# A helical minibinder for a CDGSH-type iron-binding protein

## The sequences and the site

The target is an iron-binding zinc finger CDGSH type domain-containing protein: MRRKQTNIHTETQSLPLPQVKLSTRPPEPVIPAKKPFKAELVGGKHYSWCTCGHSRKQPFCDGSHKTRAQGLSPLRFVPEKDATVWLCGCKHTSNPPYCDGTHKQDFIVSAPLHEPAES

The starting binder is a 91-residue minibinder: ESLEEELYRELLRMNNMFRYYFKLSGVEAPSSYLTDMRNFIGEKWAFLDESDDPKELRKAIKEIRKKRKEMRKVFRRRLRRRRRRRRRRSQ

Predicted structure:
């Protein structure tokens, strides 16, 4: 270390600088579909709902979040009974993993669709 | 307000009631009932994506209103049972 440089103390103002530990926010999901997916679930089976939107096996996780959407992890769930459900496709639902109609909002409707790279 | 906008608004209200009653409140309901409700809600959102027939839209709105009434009754009955059982245990 070559030298210290110190400045005169700044005036103690009433508001301190914000703490770095504000609530963490995961990266925004991309939108792989603008409509929900109908899924026939088997009771007792483990499912992983894709939260990031990058999976090639929508609506379920294929591991893509580990390389393409650090900070997002899939939502694991186990249905208690065989069930038909509608799973969120746009990834912005307020009731994950289930569709709650968020895909009808303007910010989803007008957003670019993230399609898988080429056929 | 169009029928599509009315259906959208009615579905949002139903989503919020379902979430509050059976996800946030701590009140338990039978899993078969919750599964049927999730299916009903999802089907109506998918219907709104596909339909512009006014007769079908009016039918859906009426079904949702009836279903919300029934859901409120289920919640109140389950809440009363939970409160009675907790009082007996605390004696």
């Amino acid at each position: 270390m070559r030298r210290k440089q110190t400045n005169i103390h700044t005036e103690t103002q009433s508001l301190p600088l914000p703490q770095v530990k504000l609530s963490t926010r995961p990266p925004e999901p991309v939108i792989p579909a603008k409509k929900p997916f109908k899924a026939e679930l088997v009771g007792g089976k483990h499912y992983s709902w894709c939260t990031c939107g990058h999976s090639r096996k929508q609506p379920f996780c294929d591991g893509s979040h580990k390389t393409r959407a650090q900070g997002l992890s899939p939502l694991r769930f186990v249905p208690e009974k065989d069930a038909t459900v509608w799973l969120c496709g746009c990834k912005h639902t307020s009731n994950p993993p289930y569709c709650d109609g968020t895909h009808k909002q303007d910010f989803i409707v007008s957003a670019p669709l993230h399609e898988p790279a080429e056929s | 307000e169009s029928l599509e906008e009315e259906l959208y608004r009615e579905l949002l209200r139903m989503n919020n009631m379902f979430r509050y009653y059976f996800k946030l409140s701590g009140v338990e309901a039978p899993s078969s009932y919750l599964t049927d409700m999730r299916n009903f809600i999802g089907e109506k959102w998918a219907f709104l994506d596909e339909s512009d027939d006014p007769k079908e839209l009016r039918k859906a709105i009426k079904e949702i209103r009836k279903k919300r009434k029934e859901m409120r009754k289920v919640f109140r009955r389950r809440l009363r049972r939970r409160r009675r059982r907790r009082r007996r245990r605390s004696q």

The site includes a target strand, T84 to W86, and a loop running through N95, Y98, C99, D100 and G101 into a helix bearing H103 and K104. The binder's helix 2 makes most of the contacts, with support from helix 1. Every statement about binding comes from a predicted interface, so structures and outcomes alike are computed, not measured.

Each variant carries one or more replacements in the binder and is compared with the current lead, the best design so far.

## Along the target's strand and loop

The first variant alters binder E43, which rests against target W86. It is E43K whose consequences are considered here: predicted binding improves greatly, and the variant becomes the current lead. The lysine still lies against W86. Binder K23 gains a hydrogen bond to the target's S94 backbone, while binder R38 and N39 reach target N95 and V85, respectively. Some packing on target C99 and D100 disappears, as does the salt bridge from binder E50 to target K35. The helix may settle differently, but the contact at position 43 does not itself explain the gain.

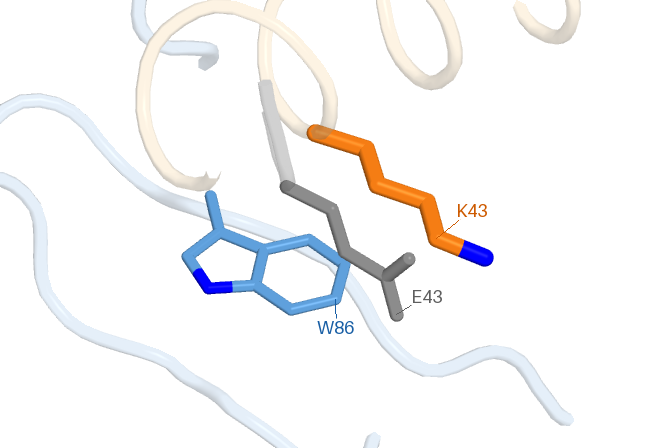
E43K beside target W86, with the old side chain gray, the new one orange and the target's residues blue. Dashes in these pictures mark polar contacts in a single prediction; the text follows the consensus of the predictions, so the two can differ.

The next variant combines K23R, R38K and F47L. Binder K23 hydrogen-bonds to target S94 and N95, R38 lies against target N95 and Y98, and F47 has no lasting partner. The combination appears to improve predicted binding and becomes the current lead. R23 and K38 keep their predecessors' contacts, with R23 also packing against S94. Binder T35 meets target Y98, and binder G42 forms a backbone-to-backbone hydrogen bond with target C99. A closer fit to the loop may be responsible, though no single replacement can take the credit.

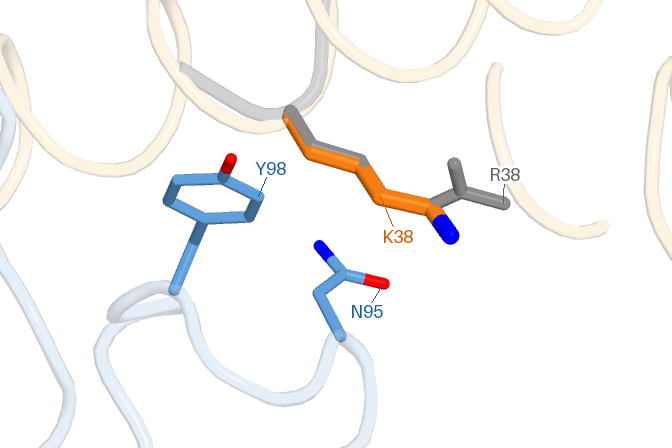
R38K with target N95 and Y98.

The G42V variant is built from the current lead, replacing the glycine bonded to target C99. It is predicted to be much the weaker binder, and it cannot be placed reliably on the target. Glycine lets two backbones approach closely, so valine's branched side chain probably holds them apart.

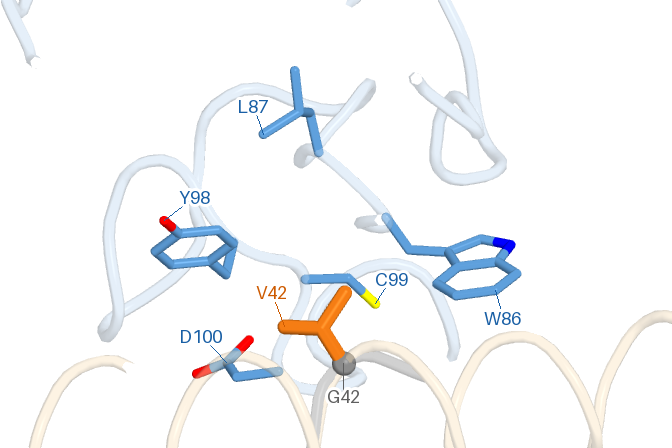
G42V laid onto the earlier pose, among target W86, L87, Y98, C99 and D100.

K38M, K43L and L48Q alter the binder's contacts with target N95 and Y98, with W86, and with K104, respectively. Their consequence is that predicted binding worsens sharply, and no dependable arrangement emerges. Losing two positive charges or making a leucine contact polar could each contribute.

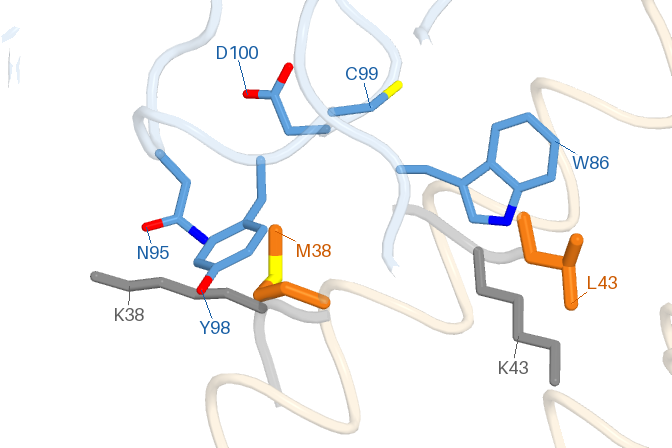
K38M and K43L with target W86, N95, Y98, C99 and D100.

S31D, S32A, K43S and A46R come next. Binder S31 has no persistent contact, S32 grazes target E80, and K43 and A46 both meet target W86. The set appears to impair modelled binding severely, leaving the binder's position uncertain. Arginine may be too bulky for the space alanine occupies beside the tryptophan ring, although its effect is not isolated.

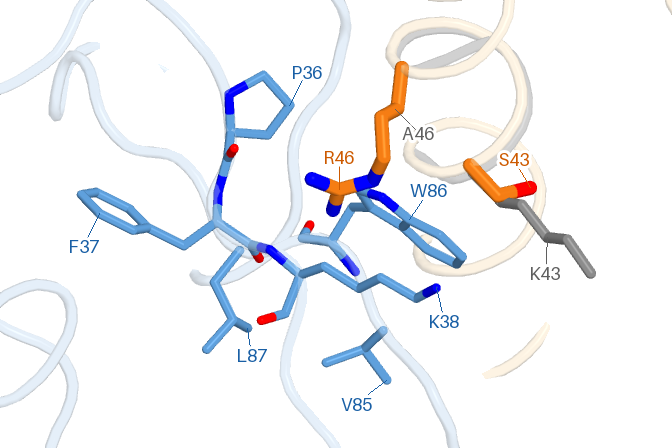
A46R and K43S laid onto the earlier pose, near target P36, F37, K38, V85, W86 and L87.

## Helix 1 and the polar contacts

A variant carrying N15D, R23L, K38A and A46I is built from the current lead. Binder N15 bonds to the target's D100 backbone and R23 to its S94 and N95, while K38 meets target N95 and Y98 and A46 meets target W86. The variant is computed to be far weaker, with no well-defined complex. Stripping polar groups from beside the loop and bringing an aspartate near target D100 are both plausible costs.

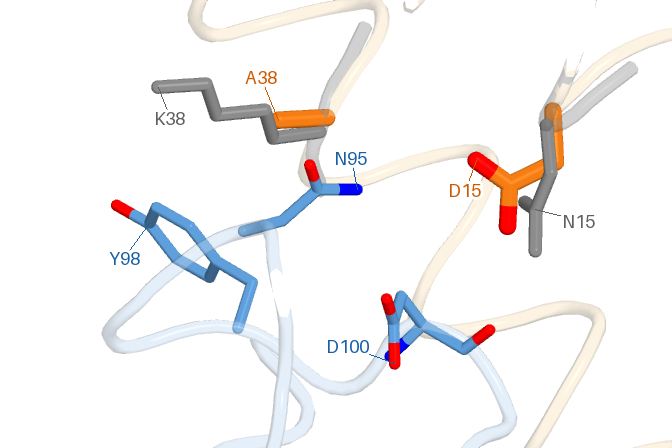
K38A and N15D laid onto the earlier pose, with target N95, Y98 and D100.

R23K, S32G, K43I and D49E span the site. Binder R23 bonds to target S94 and N95, S32 brushes target E80, and K43 touches target W86. Binder D49 hydrogen-bonds to target H103 and forms a salt bridge with target K104. Here predicted binding worsens greatly, and the placement is unreliable. R23K and D49E preserve charge but change reach, which may matter, as may the poorer helix-forming tendency of glycine.

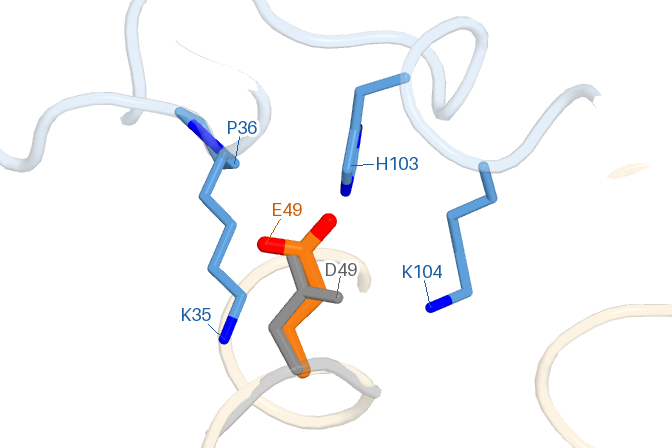
D49E laid onto the earlier pose, near target K35, P36, H103 and K104.

R23S, S31Q and K43L replace the arginine bonded to target S94 and N95, a serine without a regular partner, and the lysine against target W86. They appear to impair predicted binding heavily. S23 loses the loop contacts, Q31 finds none, and L43 only skims target T84 and W86. Binder E50 now leans on W86, but binder D49 loses its packing against target H103. Serine is probably too short to reach the loop, and the looser contact at position 43 may add to the loss.

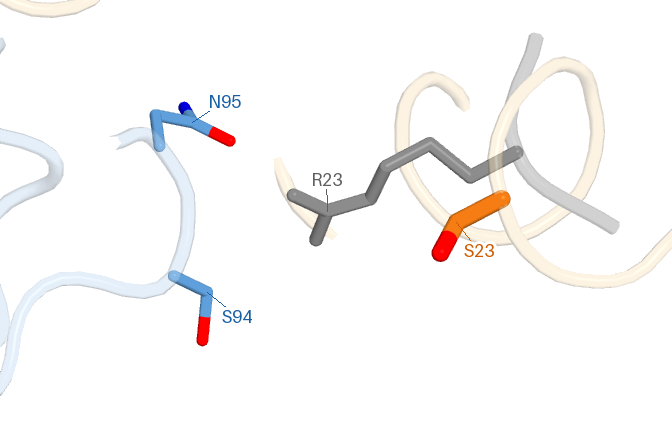
R23S with target S94 and N95.

The N16R variant changes a helix 1 residue that has no sustained contact with the target. It is predicted to be neither appreciably stronger nor weaker, and the current lead stays. Arginine finds no partner either, which probably explains why so large a chemical change matters so little.

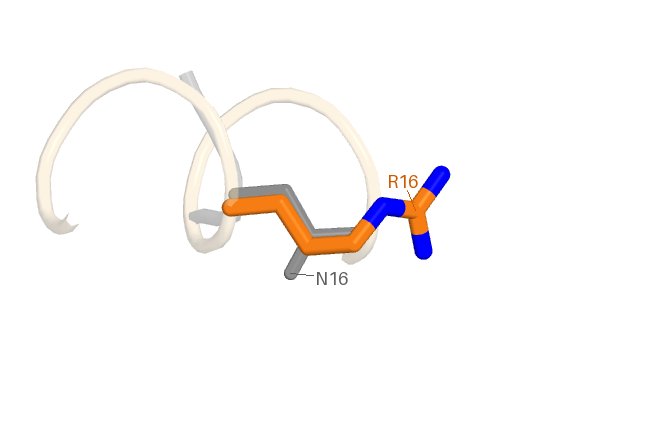
N16R, with no target residue close enough to be drawn.

## The middle of helix 2

S32Y, I41F and W45T are made together. Binder S32 grazes target E80, and I41 lightly touches target N95, C99 and D100. Binder W45 lies across target D100, G101 and K104 and hydrogen-bonds to the D100 backbone. The consequence is a large fall in predicted binding, without a trustworthy docked position. Threonine is unlikely to replace the broad indole surface, though the two added aromatic rings may also crowd the interface.

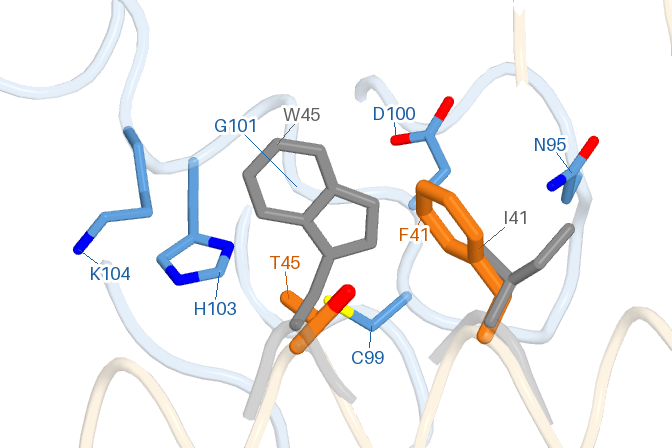
W45T and I41F laid onto the earlier pose, with target N95, C99, D100, G101, H103 and K104.

The next replacements are N39E, D49L and E50Q. Binder N39 bonds to the target's T84 backbone and touches its V85, D49 engages target H103 and K104, and E50 brushes target W86. The set appears to impair computed binding greatly, and the geometry is unresolved. One likely cost is that leucine can supply neither the hydrogen bond nor the salt bridge of aspartate's side chain.

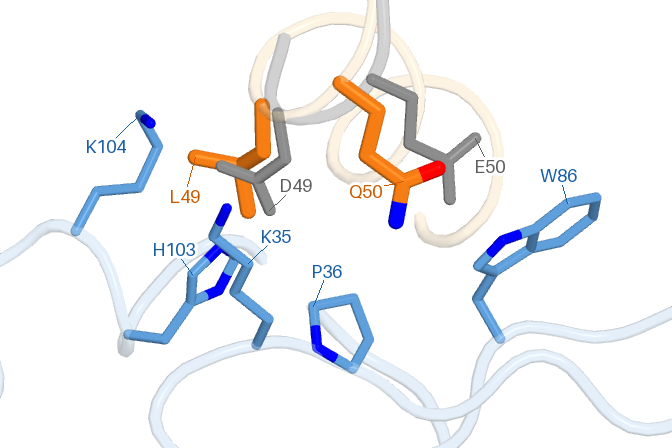
D49L and E50Q laid onto the earlier pose, near target K35, P36, W86, H103 and K104.

The N39F, G42M and W45Y variant alters the binder's hydrogen-bond partners for the backbones of target T84, C99 and D100, respectively. It is expected to be much the weaker binder and finds no convincing fit. Crowding by methionine would agree with the G42V result, but the other replacements may share the responsibility.

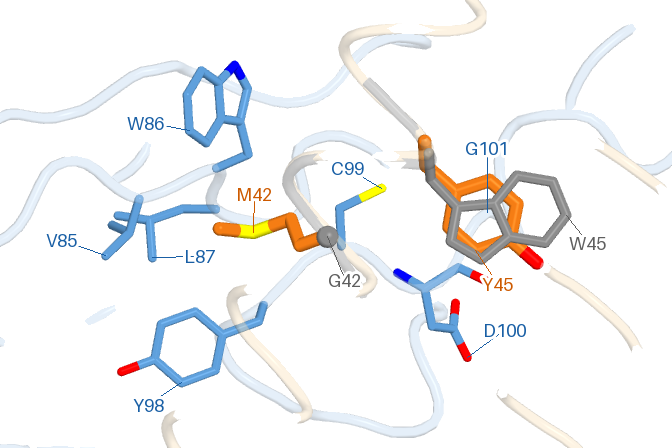
W45Y and G42M laid onto the earlier pose, with target V85 to L87 and Y98 to G101.

N39I, I41Q, K43E and E50D follow. Binder N39 contacts target T84 and V85, I41 skims target N95, C99 and D100, and K43 rests on target W86, which E50 only grazes. With this set, predicted binding improves, and the variant becomes the current lead.

Binder I39 gives up the T84 hydrogen bond but packs against target V85 and Y98, while Q41 hydrogen-bonds to target N95. E43 and D50 meet target W86 much as their predecessors do. A nonpolar side chain against valine and tyrosine, and an amide against an amide, plausibly suit this surface, though neither is tested alone. The return of glutamate shows that position 43 need not be positive in this setting.

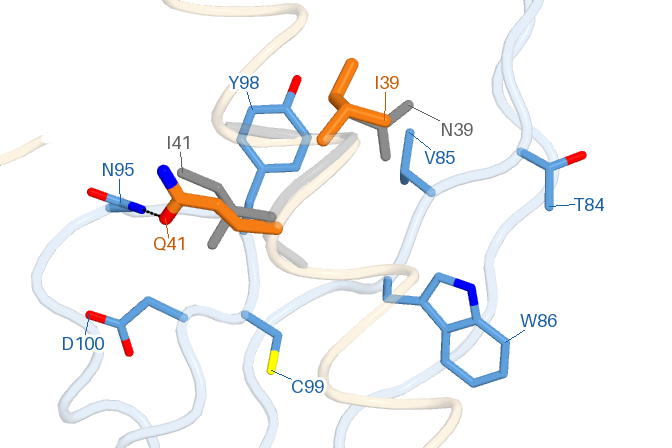
N39I and I41Q with target T84, V85, W86, N95, Y98, C99 and D100.

## From target S94 to K104

The next variant carries F18I, T35S, G42A and D49E. Binder F18 and T35 lightly touch target N95 and Y98, respectively, G42 bonds to target C99, and D49 contacts target K35, H103 and K104. The combination appears to impair predicted binding. I18 still grazes N95, S35 loses contact, and E49 keeps the hydrogen bond and salt bridge but no longer packs against H103. A42 touches target W86 and C99 without the backbone bond, and the lead's salt bridge from binder D36 to target K81 disappears. Even a methyl group at position 42 may separate the backbones, although it is not the only change.

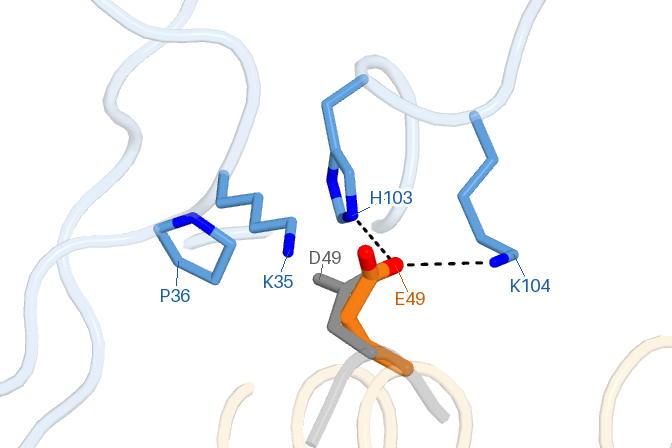
D49E with target K35, P36, H103 and K104.

The R23L, I39L and W45L variant is built from the current lead. There, binder R23 bonds to target S94 and N95, I39 meets target V85 and Y98, and W45 covers target D100, G101 and K104. The variant is modelled as far weaker, with no reliable orientation. Leucine's side chain cannot donate the hydrogen bonds made by arginine or tryptophan, so the loop probably loses support at both ends.

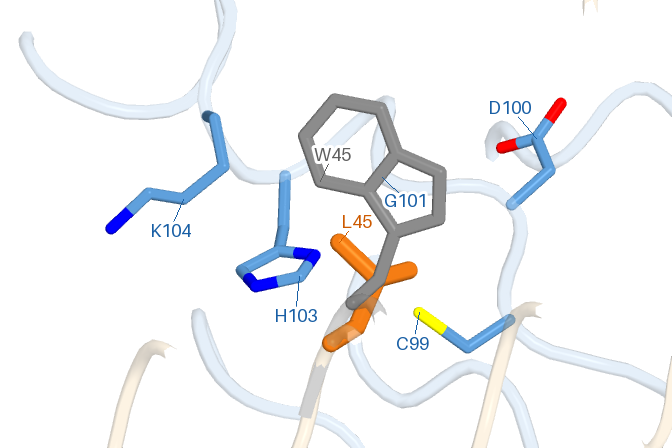
W45L laid onto the earlier pose, near target C99, D100, G101, H103 and K104.

R23Q, T35D and L48S change the arginine bonded to target S94 and N95, the threonine grazing target Y98, and the leucine against target K104. In consequence, predicted binding worsens markedly, and the contacts cannot be assigned with confidence. Glutamine's shorter reach and serine's loss of nonpolar surface are possible causes.

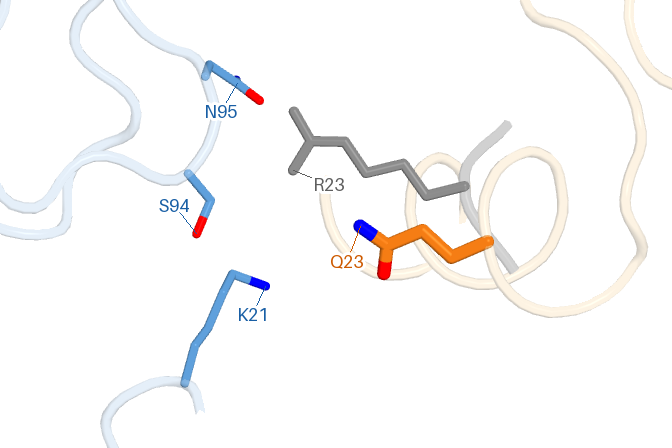
R23Q laid onto the earlier pose, with target K21, S94 and N95.

L48W alone enlarges the binder residue lying against target K104. It appears to impair predicted binding. Tryptophan still touches K104, but the binder shifts on the target, suggesting that the larger ring is accommodated at the expense of the overall fit.

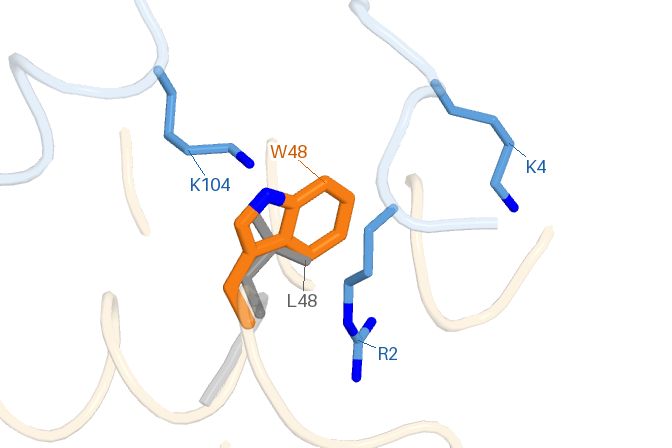
L48W with target R2, K4 and K104, the old binder laid onto the new pose.

The K38M, Q41R, E43K and A46T variant is built from the current lead. Binder K38 lies against target N95 and Y98, Q41 bonds to target N95, and E43 and A46 both contact target W86. It is predicted to be much the weaker binder, and no clear binding mode emerges. Because E43K is favorable on its own in the starting design, disruption around N95 or branching at position 46 seems the likelier cause.

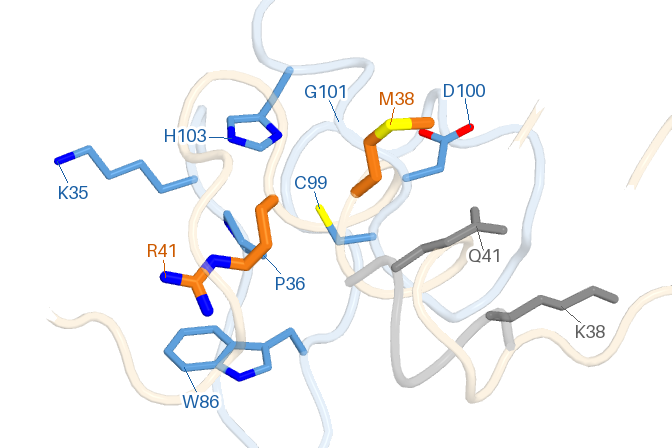
K38M and Q41R laid onto the earlier pose, with target K35, P36, W86, C99, D100, G101 and H103.

## The whole interface

The best design overall is the lead produced by N39I, I41Q, K43E and E50D: ESLEEELYRELLRMNNMFRYYFRLSGVEAPSSYLTDMKIFQGEKWALLDDSDDPKELRKAIKEIRKKRKEMRKVFRRRLRRRRRRRRRRSQ

It differs from the start by K23R, R38K, N39I, I41Q, F47L and E50D, with position 43 back at glutamate. It is predicted to bind far better than the starting design, and its interface is modelled with confidence.

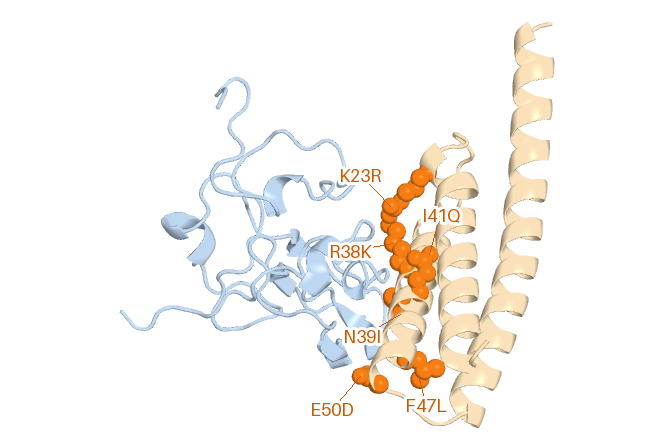
The final complex, with the target pale blue, the binder pale orange and side chains that differ from the start as orange spheres.

The predictions favor a binder whose helix 2 lies close to the target loop. Glycine at position 42 permits a backbone bond to target C99, and tryptophan at 45 covers target D100, G101 and K104. Leucine at 48 rests against K104, while aspartate at 49 pairs with that lysine and with target H103.

Along the loop, the favored binder offers hydrogen bonds from N15 to target D100, from R23 to target S94 and N95, and from Q41 to N95, with K38 lying against target N95 and Y98. Toward the strand, it sets nonpolar I39 against target V85 and Y98, small A46 against target W86, and acidic D36 opposite target K81. Position 43 accepts a long side chain of either charge, depending on its neighbors.

The clearest things to avoid are valine at binder position 42 and tryptophan at 48, each tested alone. Less directly, the combined replacements argue against removing binder R23, W45 or D49, or enlarging A46.